# Substitutions in an antibody Fv against an ester cyclase

Our target was an ester cyclase from Chloroflexota.

Target sequence: MSESMTRFMTDLLEAWNTHDVERVVTFYAPEYEGVDVAQASPQYGPQGIRQMVTWYWRAFPDLHFSGDEIIVDGNRVVLIWTAHGTHQGVLMKIPPTGRPVNVRGVSRLTMKGGKIANALYIWDVAGLLRAIGLLPELVA

Starting Fv, numbered sequentially along its heavy (H:) and light (L:) chains: VH: QITLKESGPTLVKPTQTLTLTCTVSGFSLTRYNVHWIRQPPGKALEWLGVITDDGSTDYNAAFMSRLTITKDNSKNQVVLTMNNMDPVDTATYYCARFSIEERALAYWGQGTLVTVSS VL: DIQMTQSPSSLSASVGDRVTITCKASQDIEEFVAWYQQKPGKAPKLLIYDADDRATGVPDRFSGSGYGTDFTFTISSLQPEDIATYFCQQFFFFPFTFGQGTKLEIK

This is the structural model for those sequences.
Amino acid sequence: MSESMTRFMTDLLEAWNTHDVERVVTFYAPEYEGVDVAQASPQYGPQGIRQMVTWYWRAFPDLHFSGDEIIVDGNRVVLIWTAHGTHQGVLMKIPPTGRPVNVRGVSRLTMKGGKIANALYIWDVAGLLRAIGLLPELVA
Amino acid sequence: QITLKESGPTLVKPTQTLTLTCTVSGFSLTRYNVHWIRQPPGKALEWLGVITDDGSTDYNAAFMSRLTITKDNSKNQVVLTMNNMDPVDTATYYCARFSIEERALAYWGQGTLVTVSS
Amino acid sequence: DIQMTQSPSSLSASVGDRVTITCKASQDIEEFVAWYQQKPGKAPKLLIYDADDRATGVPDRFSGSGYGTDFTFTISSLQPEDIATYFCQQFFFFPFTFGQGTKLEIK
């Protein structure tokens, strides 16, 4: 169970890192609903995934995800990841800055029929905004 | 008042290296990015690249093999270096700053014409 | 790279005329286009950003519209001081790219 899920998550990250939208959508169920804390509305189905990945890949054409940790509990999977990229396109109405970004996030996925049926993405939006120069660095 | 001013040689021989300095006033290079753009006579503007507030650079791929942008925050200077100049590189060179409020290049230097000829 | 194709390349009009210039992007760039005025020997001056927003201090006769790939810049009533070259720029993706310009002359 956890070994096959670890392979699925590895394949998912590999698919995301190819920047091939049609490959990525194959991992998601037709009834998929995803919530990204950075966005006002959920993503629905493979169409919602297409829109989301296109939006991020346009902003970061070199976007790359590393899988830091995978936690499996039945049909739920938690992936802790690190994302790297260069801000080369519009993101959240912000024109490209050329700044590199390195942010961490968590994806909690719910599996059904071998595909992702639900997701919650919680990630360091403030860290991204600091990286592209919209927020000051925090002083410890 | 925000200002940018380009300075450097106006005549360069083929194969030589161009060095232009953009001197800024009214804002800090530790908080704002500076772009370089050029305009060949009678032609469209060409974006060359940007240096960010943290010193990272991003270059237009068409020029990146010959182009370096650096800065000195304490001197309020951004420096463009372009190697192996050719007559087709004859242009007016501008530095410019983005306006956060207007989300566009709103502040431009006056420009400096650089002629490349033997 | 996103190509910005501007038309016409030159235009003659009379004072008081309505002037329209178009710009087409090679891909969907949403509203992320700006319009500039450039007078001979001068740096570009920002007139319009985000397709339809006027920059600070720009007279009401200048306007823009469009979304996606097709953008329009309009001078509602041409004035003698509007003799210049006008061009669009996309801010959607690096490298920033510019239209070839429209040289505007008064008849």

Nothing here was measured at the bench; every structure and every effect on binding was a computed prediction.

## 1. H:Asn33→Pro and H:Ser56→Arg

The binder was changed by H:Asn33→Pro in CDR-H1 and H:Ser56→Arg in CDR-H2, and predicted binding suffered. The original residues had only grazed the target, at Thr97 and Pro100 respectively. Proline may have strained its loop, but the variant could not be placed reliably, so the cause stayed open.

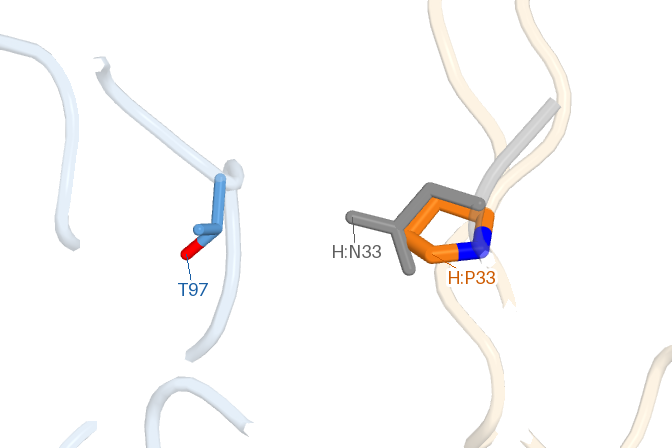
H:Asn33→Pro beside target Thr97, with the old side chain in gray, the new one in orange and the target in blue. These views use one predicted model apiece and draw its polar contacts as dashes; some don't hold up in repeat predictions, and the text doesn't count them.

## 2. H:Thr52→Asn and L:Phe94→Thr

For H:Thr52→Asn in CDR-H2 with L:Phe94→Thr in CDR-L3, the computed verdict was a much poorer binder than the start. H:Thr52 had rested on target Gly98 and Arg99. L:Phe94 had covered target Gln88, Pro96, Thr97 and Gly98, with a backbone hydrogen bond to Gln88. Losing that broad ring was a plausible cause, though no dependable pose emerged and neither substitution was tried alone.

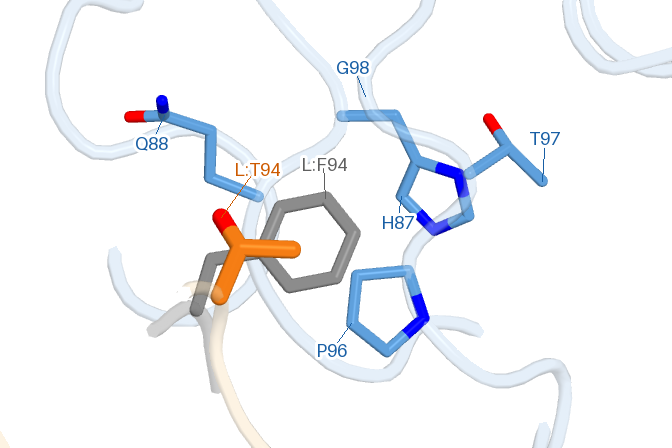
L:Phe94→Thr with target His87, Gln88, Pro96, Thr97 and Gly98.

## 3. H:Ser56→Asn and L:Phe32→Trp

What H:Ser56→Asn and L:Phe32→Trp did, basically, was reduce predicted binding. In CDR-L1, L:Phe32 had lain against target Val90 and Lys93, while H:Ser56 hardly reached the target. Tryptophan may have been too bulky, but the modelled complex was too uncertain to say. The starting design stayed in place.

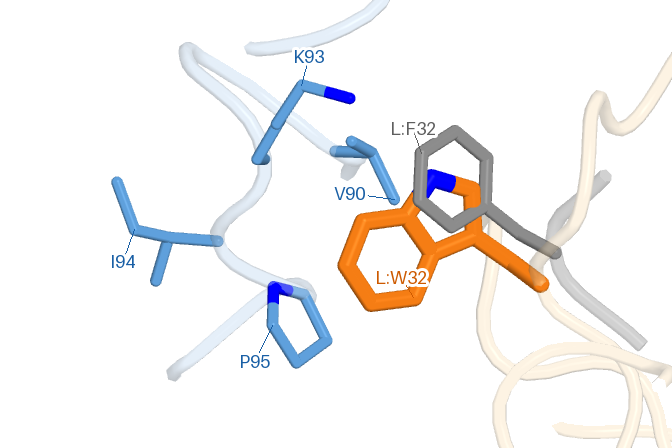
L:Phe32→Trp with target Val90, Lys93, Ile94 and Pro95.

## 4. H:Asp58→Thr

Next to the start, the H:Asp58→Thr variant was predicted to bind better. This CDR-H2 aspartate had hydrogen-bonded to target Gln88, whereas threonine merely brushed Thr86 and Gly98. Nearby, H:Ser56 settled onto target Pro100.

Why would giving up a hydrogen bond help? Perhaps stripping water from a charged carboxylate had cost more than the bond repaid. The threonine was carried forward.

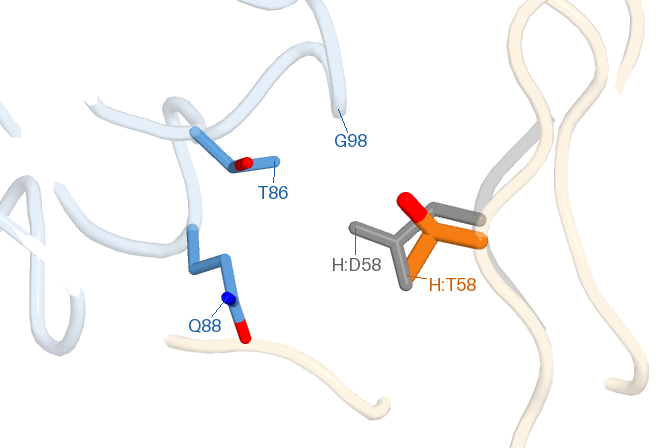
H:Asp58→Thr with target Thr86, Gln88 and Gly98.

## 5. L:Phe93→Arg and L:Phe96→Leu

L:Phe93→Arg with L:Phe96→Leu, both in CDR-L3, was a predicted step back from the best design so far. L:Phe93 had leaned on target Pro61, Gln88 and Gly89, while arginine made only glancing contacts. Leucine lost the hold that L:Phe96 had on target Pro96. Aromatic rings stack well on proline, so that loss may have mattered. Both substitutions were dropped.

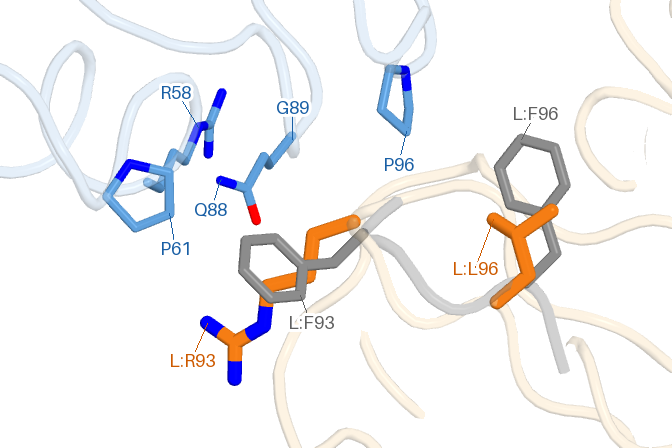
L:Phe93→Arg and L:Phe96→Leu with target Arg58, Pro61, Gln88, Gly89 and Pro96.

## 6. L:Phe93→Ser

The binder was next changed by L:Phe93→Ser alone, and what followed was stronger predicted binding. Serine gave up the ring's packing and just skimmed target Gln88, Gly89 and Pro96, so the contacts did not explain the gain. The ring was evidently dispensable, which shifted suspicion in the previous variant toward the leucine or the incoming arginine. Serine was kept.

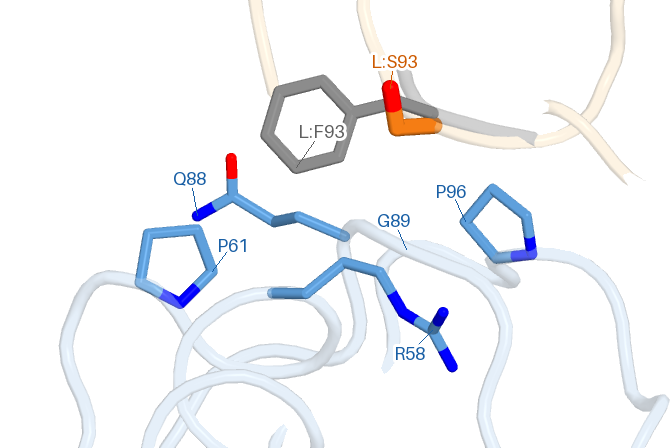
L:Phe93→Ser with target Arg58, Pro61, Gln88, Gly89 and Pro96.

## 7. L:Phe32→Leu

For L:Phe32→Leu, the computed verdict was an impaired binder. Phenylalanine had spanned target Val90, Lys93 and Pro95, and leucine reached only Val90. H:Arg103 also lost its hydrogen bond to the backbone of target Lys93.

There were gains, as H:Asn33 bonded to target Arg99 and L:Glu31 pressed against target Lys93. Apparently they could not make up for the wide, flat ring, and phenylalanine stayed.

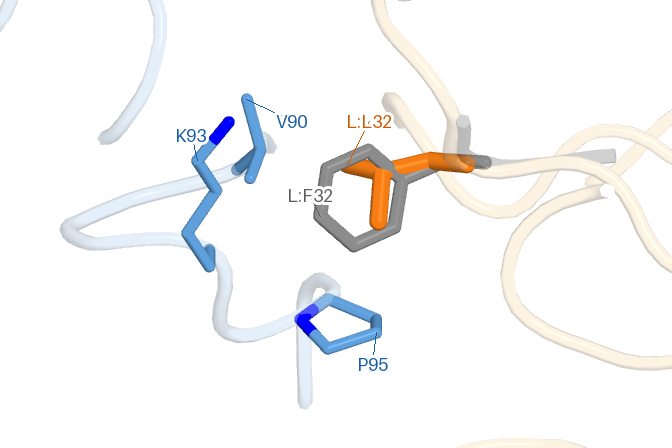
L:Phe32→Leu with target Val90, Lys93 and Pro95.

## 8. L:Ser93→Arg and L:Phe94→Tyr

What L:Ser93→Arg and L:Phe94→Tyr did was weaken modelled binding. Arginine touched the target as lightly as serine had, but approached target Arg58, where like charges could repel. Tyrosine kept the backbone bond to target Gln88 and added a hydrogen bond to the Gly98 backbone, yet lost the packing on Thr97. Either substitution could have been responsible, and neither was retained.

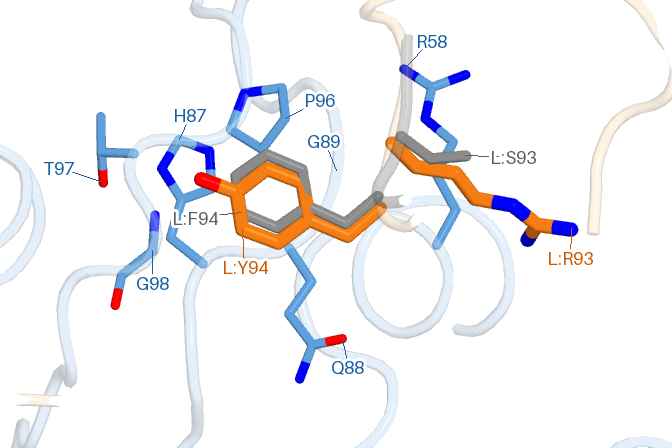
L:Ser93→Arg and L:Phe94→Tyr with target residues including Arg58, Gln88, Thr97 and Gly98.

## 9. H:Asp54→Arg and H:Leu105→Phe

Compared with the best design so far, the variant with H:Asp54→Arg and H:Leu105→Phe was expected to bind better. In CDR-H2, aspartate had scarcely met target Pro100, while the longer, positive arginine reached a salt bridge with target Glu137. Position H:105, in CDR-H3, made no lasting target contact with either side chain. The bridge was the visible explanation, though phenylalanine might have helped indirectly. Both went forward.

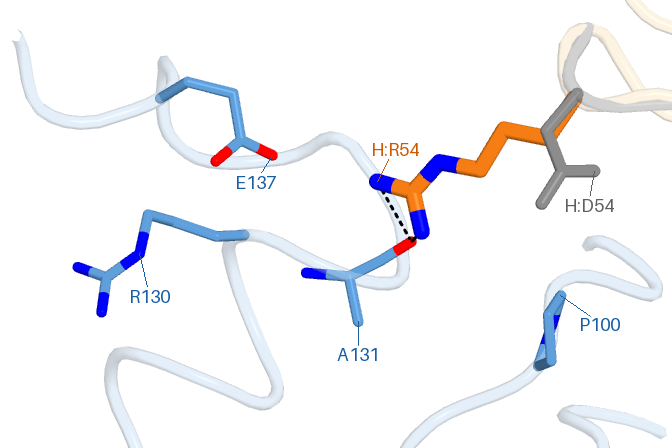
H:Asp54→Arg with target Pro100, Arg130, Ala131 and Glu137.

## 10. H:Asp53→Tyr and L:Glu30→Asp

H:Asp53→Tyr in CDR-H2 with L:Glu30→Asp in CDR-L1 brought a large regression in predicted binding. Both original residues had formed salt bridges, H:Asp53 with target Arg99 and L:Glu30 with target Lys93. Tyrosine removed one charge and aspartate shortened the other's reach. That probably disturbed the pairing, although there was no trustworthy structure to inspect. The variant was set aside.

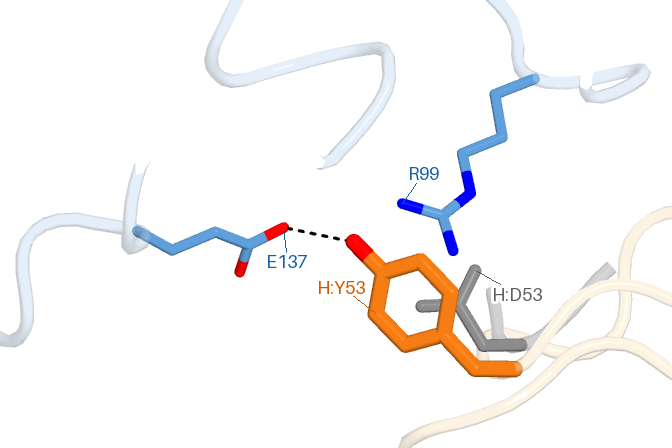
H:Asp53→Tyr with target Arg99 and Glu137.

## 11. H:Thr52→Val and L:Phe92→Met

The binder then received H:Thr52→Val and L:Phe92→Met, and predicted binding improved. Valine, shaped like threonine but nonpolar, sat on the same target residues, Gly98 and Arg99. In CDR-L3, methionine preserved the packing on target Arg58 and Val90 and the backbone bond to Val90.

The differences lay elsewhere. H:Asn33 gained a hydrogen bond to target Arg99 and H:Ile100 met target Thr97, while H:Ser56 left target Pro100. This suggested a subtle reseating of the Fv, attributable to neither substitution alone. Both were kept.

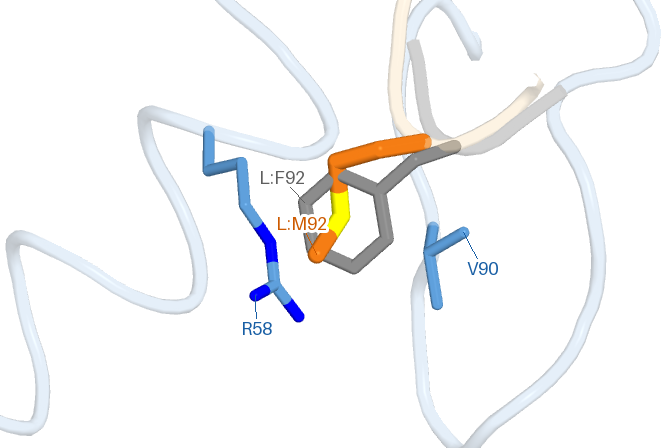
L:Phe92→Met with target Arg58 and Val90.

## 12. L:Phe91→Leu and L:Met92→Phe

For L:Phe91→Leu with the reversal L:Met92→Phe, the modelled verdict was a weaker binder. Both CDR-L3 positions kept their partners, target Pro95 for the first and Arg58 and Val90 for the second. Over in CDR-H3, however, H:Ile100 came away from target Ile94, Thr97 and Leu134. A light-chain change had seemingly been paid for by the heavy chain, and the pair was discarded.

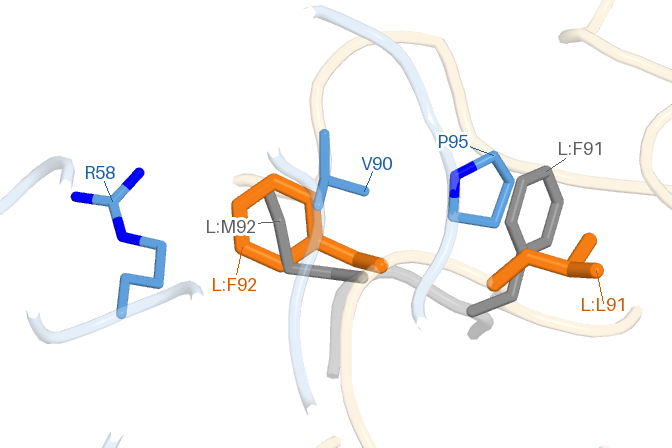
L:Phe91→Leu and L:Met92→Phe with target Arg58, Val90 and Pro95.

## 13. H:Asn33→Ser and H:Phe98→Ala

What H:Asn33→Ser and H:Phe98→Ala did was lower expected binding. Asparagine had hydrogen-bonded to target Arg99 and the Thr97 backbone, which the shorter serine hardly reached. In CDR-H3, alanine lost the ring's contact with target Pro95. Elsewhere, H:Ser56 regained target Pro100, but L:Phe94 slipped off target Thr97. Both truncations plausibly contributed, and neither went forward.

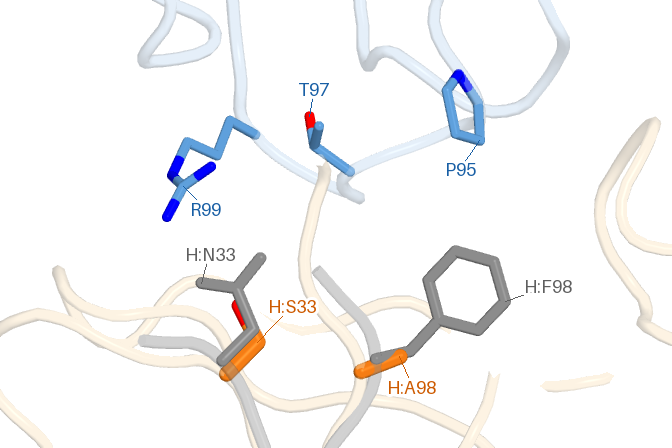
H:Asn33→Ser and H:Phe98→Ala with target Pro95, Thr97 and Arg99.

## 14. H:Ile100→Val and L:Val33→Leu

Next to the best design so far, the variant with H:Ile100→Val and L:Val33→Leu was predicted to bind about equally well. At H:100, valine held target Ile94 and Leu134 and traded Thr97 for Pro95, perhaps an even exchange. Position L:33, in CDR-L1, had no persistent target contact before or after. The substitutions were not adopted.

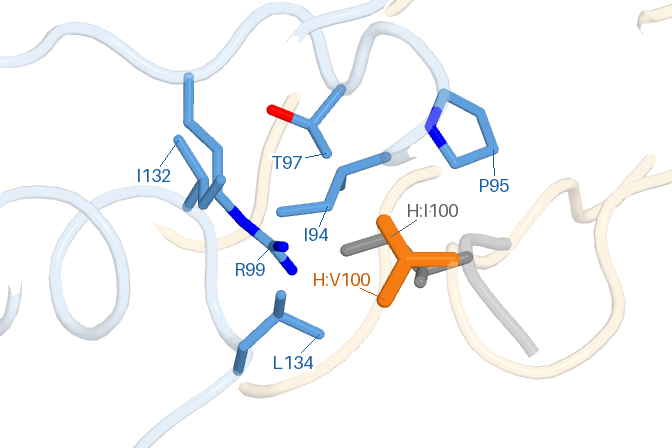
H:Ile100→Val with target residues including Ile94, Pro95, Thr97 and Leu134.

## The resulting design and what the predictions favored

The best design overall was variant 11: VH: QITLKESGPTLVKPTQTLTLTCTVSGFSLTRYNVHWIRQPPGKALEWLGVIVDRGSTTYNAAFMSRLTITKDNSKNQVVLTMNNMDPVDTATYYCARFSIEERAFAYWGQGTLVTVSS VL: DIQMTQSPSSLSASVGDRVTITCKASQDIEEFVAWYQQKPGKAPKLLIYDADDRATGVPDRFSGSGYGTDFTFTISSLQPEDIATYFCQQFMSFPFTFGQGTKLEIK

It carried H:Thr52→Val, H:Asp54→Arg, H:Asp58→Thr, H:Leu105→Phe, L:Phe92→Met and L:Phe93→Ser, and was predicted to bind far better than the start. Its interface was modelled with confidence, although the H:Arg54 salt bridge was no longer among its contacts.

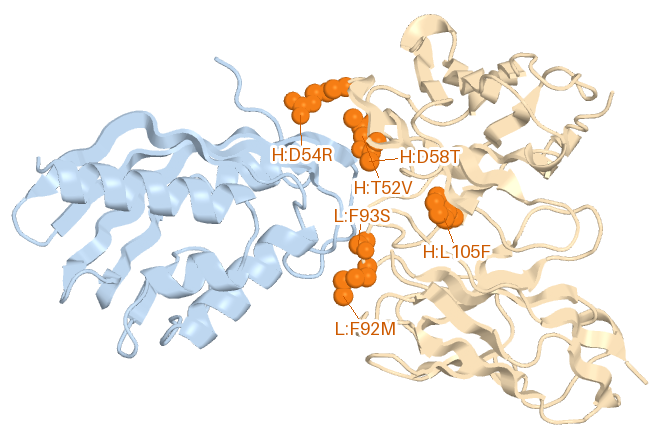
The whole final complex, with the target in pale blue, the binder in pale orange and side chains that differ from the start as orange spheres.

So what did this target want? The predictions favored aromatic cover for its loop: H:Phe98 and L:Phe91 on Pro95, L:Phe94 and L:Phe96 on Pro96, and L:Phe32 on Val90 and Lys93. Nonpolar H:Val52, H:Ile100 and L:Met92 filled in around them, while L:Met92 and L:Phe94 bonded backbone to backbone with the target.

They also favored acids facing the target's basic residues, with H:Asp53 at Arg99, L:Glu30 at Arg58 and Lys93, and L:Glu31 at Lys93. H:Asn33 and H:Arg103 supplied hydrogen bonds to the target backbone, and small, neutral, polar residues suited H:58 and L:93.

With the caution that most substitutions came in pairs, the predictions argued against disturbing those acids, replacing H:Asn33, putting arginine at L:93, or shrinking or enlarging the phenylalanines that covered the loop.